Scientist: The target is the head decoration protein from Lactobacillaceae: MIETFGGTTQVLGNVMNKVAFPVQLNDAGITADANGKKIIPAGTPVGGAVDALQDETAVLGKVDDETAQGILEHDVDVTSGQGNGTLIVWGFVNELRIKDVTISDAVKTALKGRVTFIKRNPM

The starting nanobody, numbered sequentially along its chain, is: QVKLEESGGGLVQAGGSLRLSCAASGRTFSIISMGWFRQTPGKERELVAAIWLSDGSTHYADSVKGRFTISRDNAKSTVYLQMNSLKPEDTAVYYCAALDIEEEKIYWGPGTQVTVSS

Computed backbone of the complex, before any changes:
């Protein structure tokens, strides 16, 4: 694939410190908030029975165990039952930027060598 | 400050084997992980295999488990992808990638073509 013109690494799903891909998310385990919205927070580990990188039709959900395939880059609205997200599968994730999610040791072990969790204060 | 260069690609018949190499040069002491991605025209890059350089822990895509093996040299500056039982579906450009903990960035190689004929 030829790179698009300009500062376009995010268009290809790649940035300087992470590799990320489009992914579909279900609402399993997501409780509606006071406004009736179901939001999967950025930083949430997700996975499922089907490897999203091998099957574009895969629908992933929130996990907190060794089945994690990656980390959500942004909040995803799944109020309708499903939503579009961006899955970080390789690179760096700053834990200080994750406000609503705790990354379990099981998830960190599952993603070892792929996603590296760092702590860096905002500048 | 890190350069990655792949080698070992080429044309092979289905059922055959190839071994890809990726040499890292430059300021490589802060590379913590290396991996292989592959891409076919019109599709996203997919992760094939990754290795944590300090302890050798590995990860593989489901589509290659049992057929591909990632490994590293003793100096931890070169990684290999041994590809056995190759299928036409494995045809792709294979890219080496490295995670640099000090720069907090990914370095990419230029890629090497693997073509598996039926």
């Amino acid at each position: 694939m030829i790179e698009t013109f300009g500062g376009t690494t995010q268009v290809l799903g790649n940035v300087m410190n992470k590799v990320a891909f489009p992914v579909q998310l279900n609402d399993a385990g997501i409780t509606a908030d006071a406004n009736g919205k179901k939001i999967i927070p950025a930083g949430t580990p997700v996975g499922g029975a089907v490897d999203a990188l091998q099957d574009e039709t895969a629908v992933l959900g929130k996990v907190d165990d060794e089945t994690a395939q990656g980390i959500l880059e942004h909040d995803v609205d799944v109020t309708s039952g499903q939503g579009n997200g961006t899955l970080i599968v390789w690179g760096f994730v700053n834990e200080l930027r994750i406000k609503d999610v705790t990354i379990s040791d099981a998830v960190k072990t599952a993603l070892k060598g792929r996603v590296t969790f760092i702590k860096r204060n905002p500048m | 400050q890190v350069k990655l260069e792949e080698s070992g690609g080429g044309l092979v018949q289905a059922g055959g084997s190839l071994r890809l190499s990726c040499a890292a040069s430059g300021r490589t002491f802060s590379i913590i992980s290396m991996g292989w991605f592959r891409q076919t025209p019109g599709k996203e890059r997919e992760l094939v295999a990754a290795i944590w350089l300090s302890d050798g822990s590995t990860h593989y895509a489901d589509s290659v488990k049992g057929r591909f093996t990632i490994s590293r040299d003793n100096a931890k500056s070169t990684v290999y992808l041994q590809m056995n039982s190759l299928k036409p579906e494995d045809t792709a450009v294979y890219y080496c990638a490295a995670l640099d903990i000090e720069e907090e960035k990914i370095y990419w190689g230029p890629g090497t073509q693997v073509t598996v004929s039926s």

All structures and effects here are model predictions, untested by experiment.

What does A97I do in the binder's CDR3?

Colleague: It is predicted to weaken binding sharply. A97 rests against the target's W90, and with isoleucine there the binder cannot be placed reliably. The space beside that ring may be too tight for a branched side chain. The starting design remains our template.

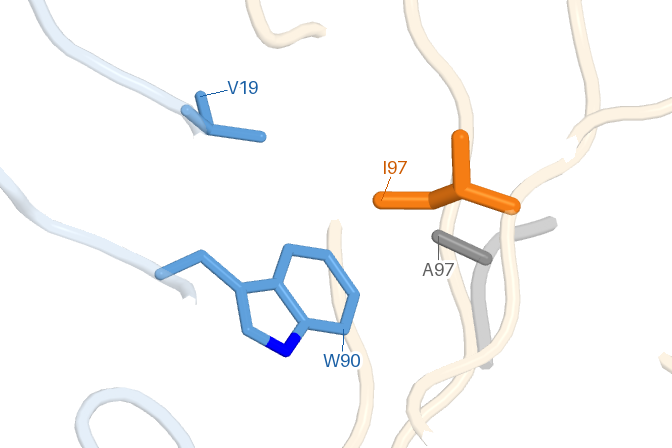
A97I near target V19 and W90, with the old side chain in gray, the new one in orange and target residues in blue. Here and below, any dashes link polar atoms that lie close in one sampled model; the text follows the consensus of the predictions, so the two can differ.

Scientist: And with a second CDR3 mutation, as A97I/L99I?

Colleague: That also scores far below the template. L99 normally lies against the target's W90 and F92, but this mutant has no dependable binding mode. Since A97I alone does similar damage, we cannot judge L99I separately.

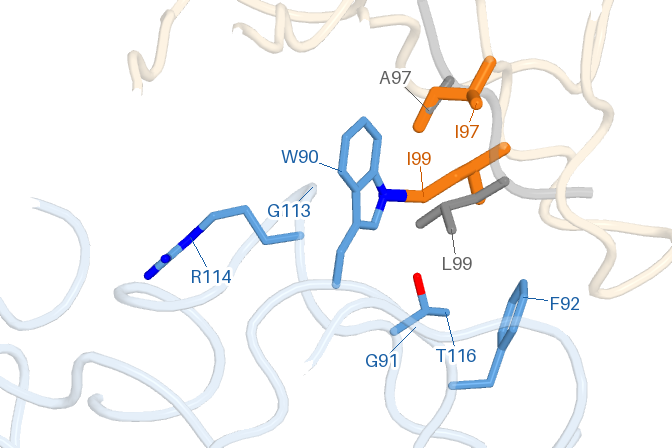
A97I/L99I, with target residues including W90, G91 and F92.

Scientist: What about W52H in CDR2?

Colleague: Predicted binding is essentially unchanged, so the template stays. Histidine touches the target's K112 and G113 just as tryptophan does, suggesting that a smaller ring is enough here.

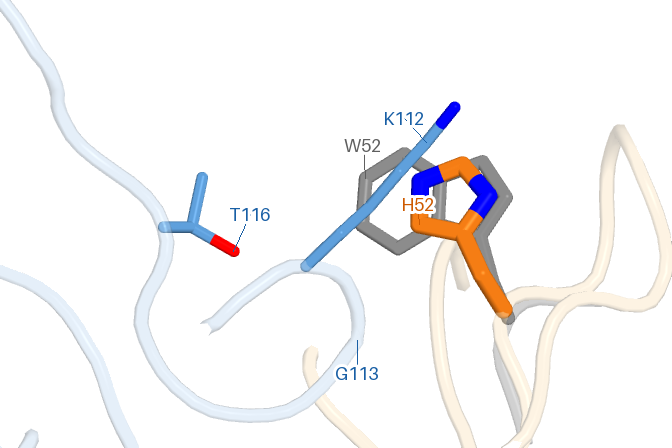
W52H beside target K112, G113 and T116.

Scientist: How does H59W, also in CDR2, fare?

Colleague: It is predicted to strengthen binding. Both residues lie against the target's R114, but the broader indole ring may cover more of the arginine and interact more favorably with its positive charge. H59W joins the template.

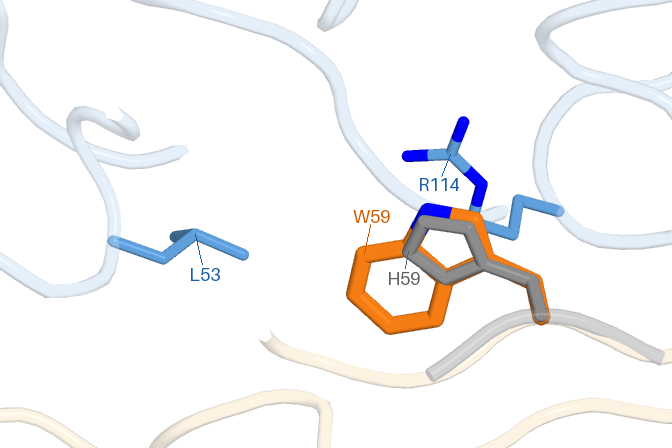
H59W with target L53 and R114.

Scientist: What happens with E104G in CDR3?

Colleague: Predicted binding is much weaker. E104 contacts the target's I118 and forms a salt bridge with its R120, whereas glycine only grazes target V15, M16, N17 and F92. Other contacts shift too, but losing the charge pair and loosening the loop are plausible causes.

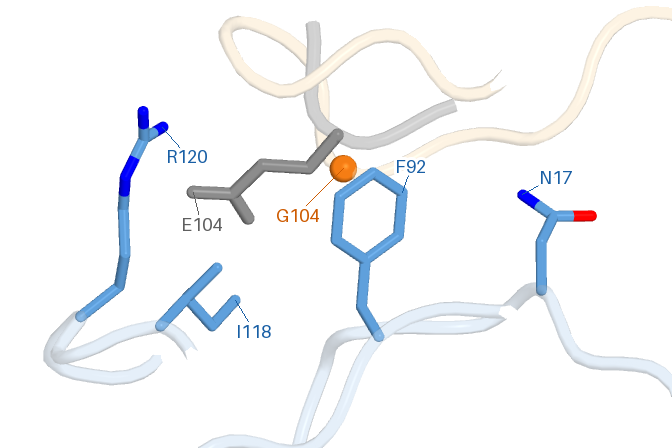
E104G with target N17, F92, I118 and R120.

Scientist: And L99I/K105P in the same loop?

Colleague: This mutant scores far below the template and has no trustworthy placement. In the template, L99 fits against target W90, G91 and F92, while K105 just brushes F92. Isoleucine's branching could spoil the fit, or proline could distort the loop; their effects cannot be separated.

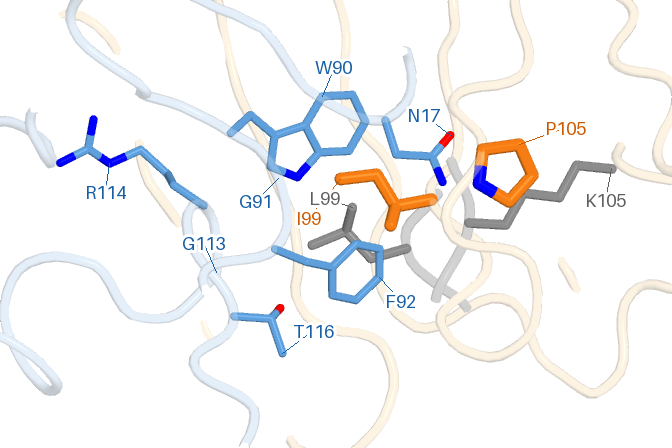
L99I/K105P, with target residues including N17, W90 and F92.

Scientist: What does L99F/E104Q do?

Colleague: It is predicted to destabilize the complex severely, leaving the binding geometry uncertain. Phenylalanine may crowd the target's W90 and F92, where leucine fits, and neutral glutamine cannot keep the salt bridge to target R120. Either or both could be responsible.

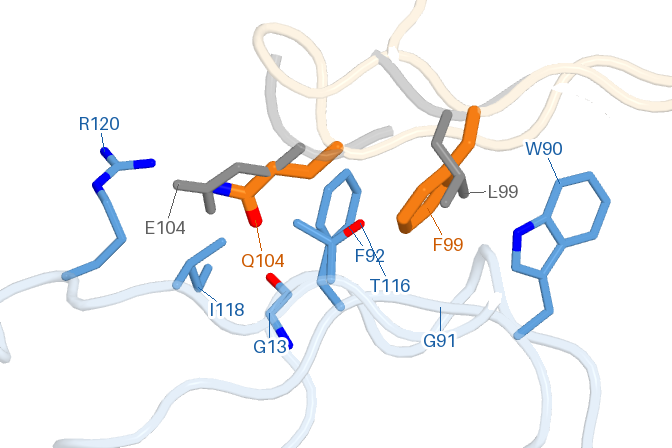
L99F/E104Q, with target residues including W90, F92 and R120.

Scientist: What does W52H do on the template carrying W59?

Colleague: Here it scores above the template and is carried forward. Position 52 still contacts target K112 and G113. Elsewhere, the backbone of binder I101 gains a hydrogen bond to target R120, and binder S57 loses contact with K112. The local contacts don't explain the gain, but the mutation's value appears to depend on its background.

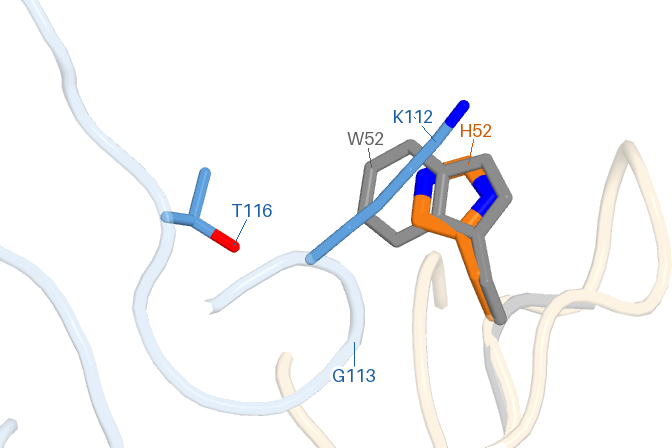
W52H with target K112, G113 and T116.

Scientist: How about S33K in CDR1?

Colleague: It is predicted to weaken binding greatly. Serine sits against the target's G113, while lysine makes hydrogen bonds to target T116 and the K112 backbone. However, binder I32 loses contact with T116, and binder H52 with both K112 and G113. The long side chain seems to gain its bonds by displacing its neighbors.

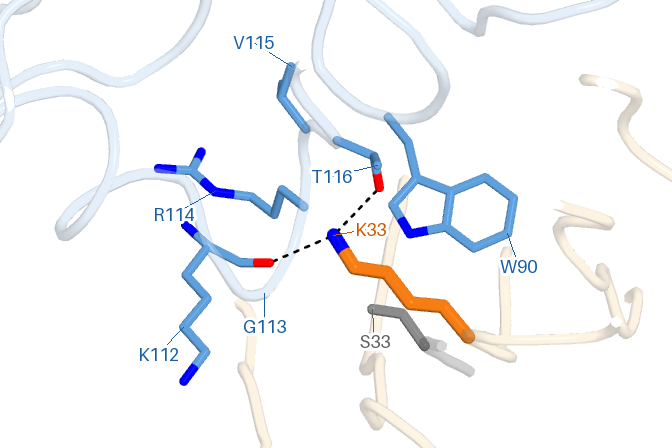
S33K, with target residues including K112, G113 and T116.

Scientist: And G35F, further along CDR1?

Colleague: Predicted binding is far weaker. G35 makes only glancing contact with the target's W90, and the mutant has no reliable docked arrangement. There is probably no room for a phenyl ring, so a light contact need not mean a cavity to fill.

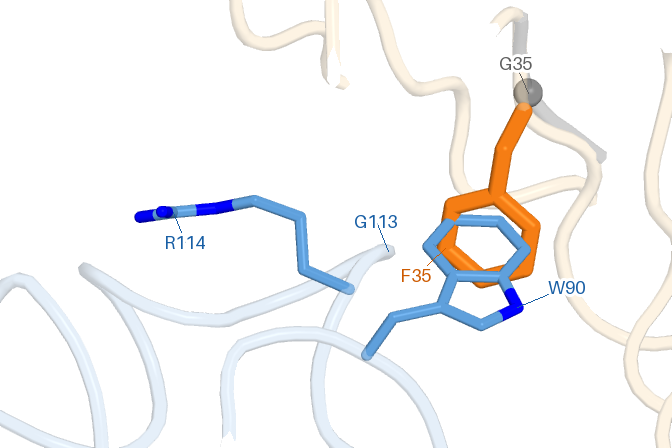
G35F overlaid on the template's pose, with target W90, G113 and R114.

Scientist: Back in CDR2, what about H52D?

Colleague: It scores about level with the template, so H52 stays. Aspartate keeps the contacts with target K112 and G113 and adds a salt bridge to K112, while binder I101 loses its backbone hydrogen bond to target R120. These changes may offset each other, or the new charge pair may just repay the cost of shedding water.

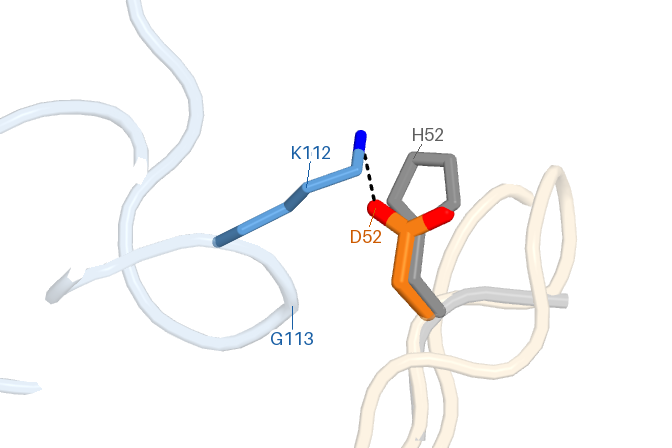
H52D beside target K112 and G113.

Scientist: What does W59D do?

Colleague: It is predicted to destabilize the complex greatly. W59 rests on the target's R114, and although aspartate could in principle pair with arginine, no convincing bound structure emerges. Together with H59W, this suggests that a broad ring matters more here than an opposite charge.

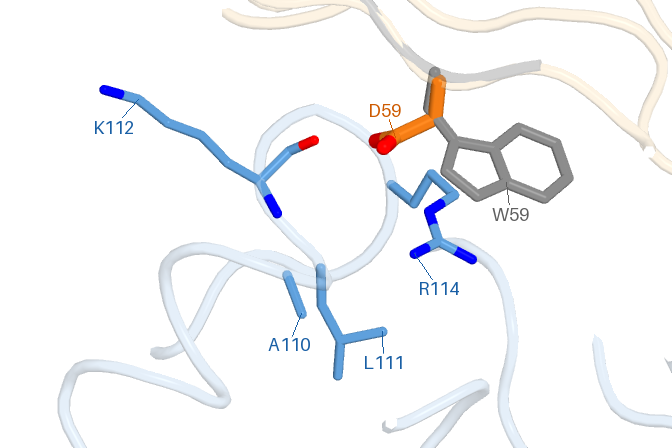
W59D overlaid on the template's pose, with target residues including K112 and R114.

Scientist: And D55T in that loop?

Colleague: That scores far below the template. D55 forms a salt bridge with the target's K112, which threonine scarcely reaches. Binder S33 and H52 also lose contact with target G113, although binder I32 gains one with target F92. The charge pair may help hold this part of the interface in place.

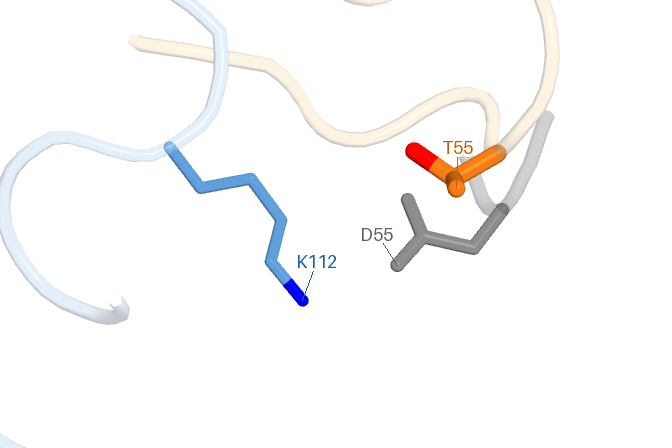
D55T beside target K112.

Scientist: How does S33V fare in CDR1?

Colleague: Predicted binding is weaker, though the drop is smaller than with lysine. Valine keeps the contact with target G113 and adds one with W90. Meanwhile, binder H52 loses G113, and binder E104 loses packing against target R120 while gaining a hydrogen bond to target N17. Even modest extra bulk at 33 appears to disturb other contacts.

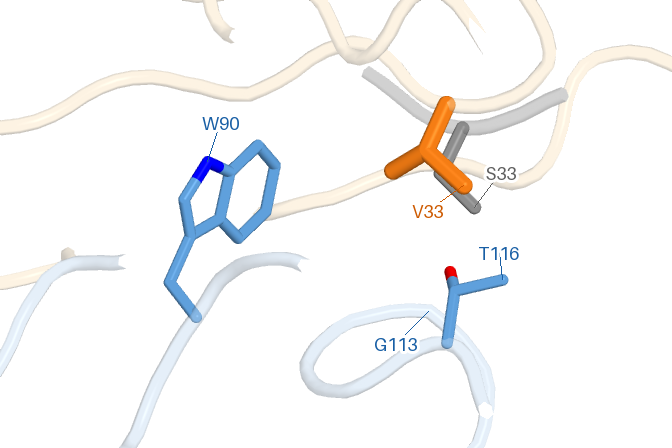
S33V with target W90, G113 and T116.

Scientist: What about I32P next door?

Colleague: It is predicted to weaken binding substantially. Isoleucine leans on the target's T116, whereas proline hardly meets it. Binder E46 also loses its hydrogen bond to target Q54, though binder I101 gains contact with target I118. Proline's constrained backbone may reshape CDR1 and shift how the binder sits.

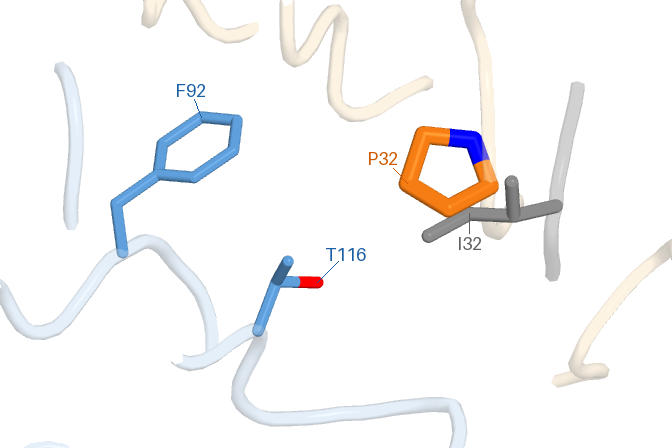
I32P with target F92 and T116.

Scientist: And I32N/I106S, spanning CDR1 and CDR3?

Colleague: The pair is predicted to stabilize the complex, and both mutations enter the template. N32 replaces a nonpolar contact with a hydrogen bond to target T116. Where I106 lies against target N17, K18 and W90, S106 keeps touching N17, makes a backbone hydrogen bond to it and also hydrogen bonds to W90.

Elsewhere, binder K105 gains contact with N17, and binder I101 gains T116 while losing its backbone bond to target R120. Polar side chains seem to suit these hydrogen-bonding partners, but neither mutation can be credited alone.

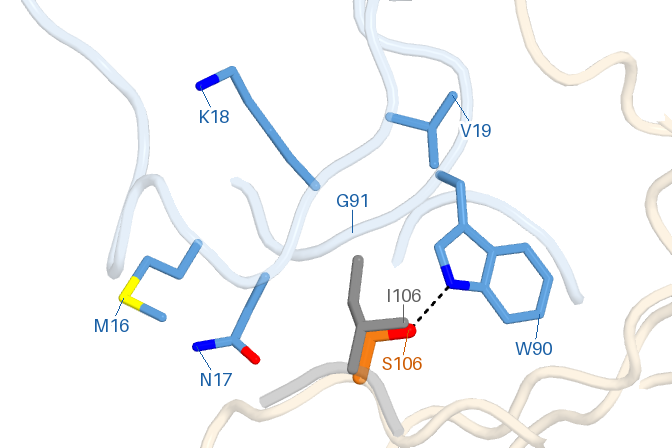
I106S, with target residues including N17, K18 and W90.

Scientist: What happens with A50R/L99P, in CDR2 and CDR3?

Colleague: It scores far below the template, and its position on the target is unresolved. A50 lightly touches target W90, G113 and R114, so arginine could crowd them and repel R114. Proline would remove leucine's fit against target W90, G91 and F92 and could distort the backbone. Either could account for the loss.

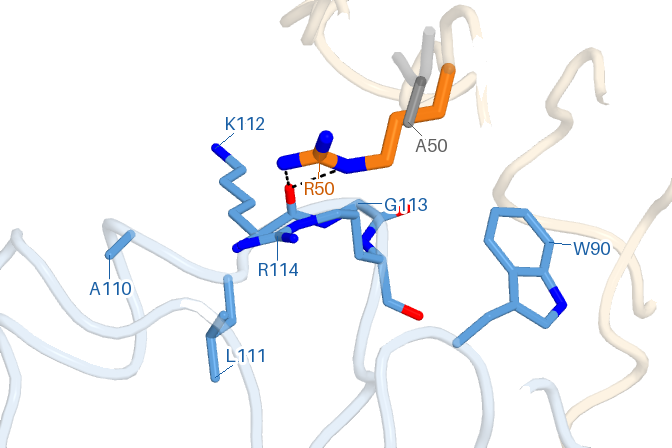
A50R, with target residues including W90, G113 and R114.

Scientist: And D55Y/A98V, in those same loops?

Colleague: Predicted binding is much weaker. Tyrosine touches target K112 but gives up the salt bridge, while valine at 98, like alanine, only skims target W90. Binder K105 and S106 also lose packing against target N17, despite new contacts with target M16 and N14. The lost charge is a likely cause, given D55T, but A98V may contribute.

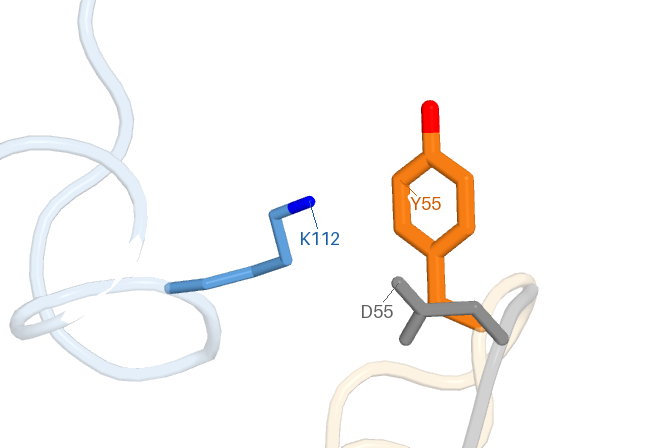
D55Y beside target K112.

Scientist: Which design comes out best overall?

Colleague: The one carrying I32N/W52H/H59W/I106S, which scores far above the start and has a confidently predicted interface. Its sequence is: QVKLEESGGGLVQAGGSLRLSCAASGRTFSINSMGWFRQTPGKERELVAAIHLSDGSTWYADSVKGRFTISRDNAKSTVYLQMNSLKPEDTAVYYCAALDIEEEKSYWGPGTQVTVSS

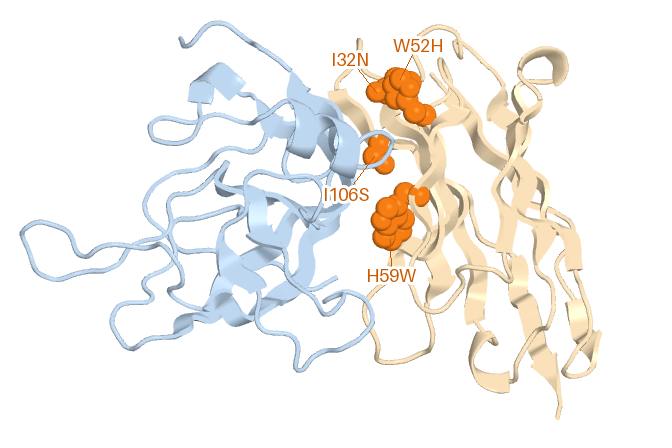
The final complex, with the target in pale blue, the binder in pale orange and side chains that differ from the start as orange spheres.

Scientist: So what does this target want from a binder?

Colleague: The predictions favor a snug nonpolar fit around the target's W90 and F92 strand, with small G35 and A97 and leucine at 99 in the binder, although L99 is only ever changed alongside another residue. Binder F37, L47, I101 and W108 extend that surface, but no mutant tests them.

Around this center, they favor a large aromatic at binder position 59 against target R114, and acidic residues at 55 and 104 to pair with target K112 and R120. Binder position 52 is more tolerant, with histidine or aspartate preferred once W59 is present. Asparagine at 32 and serine at 106 are favored as a pair, supplying hydrogen bonds to target T116, N17 and W90.

They argue against extra bulk at binder positions 33, 35 and 97, proline at 32, aspartate at 59, and giving up either salt bridge. An added contact is no guarantee of stronger predicted binding, especially when it costs the neighbors theirs.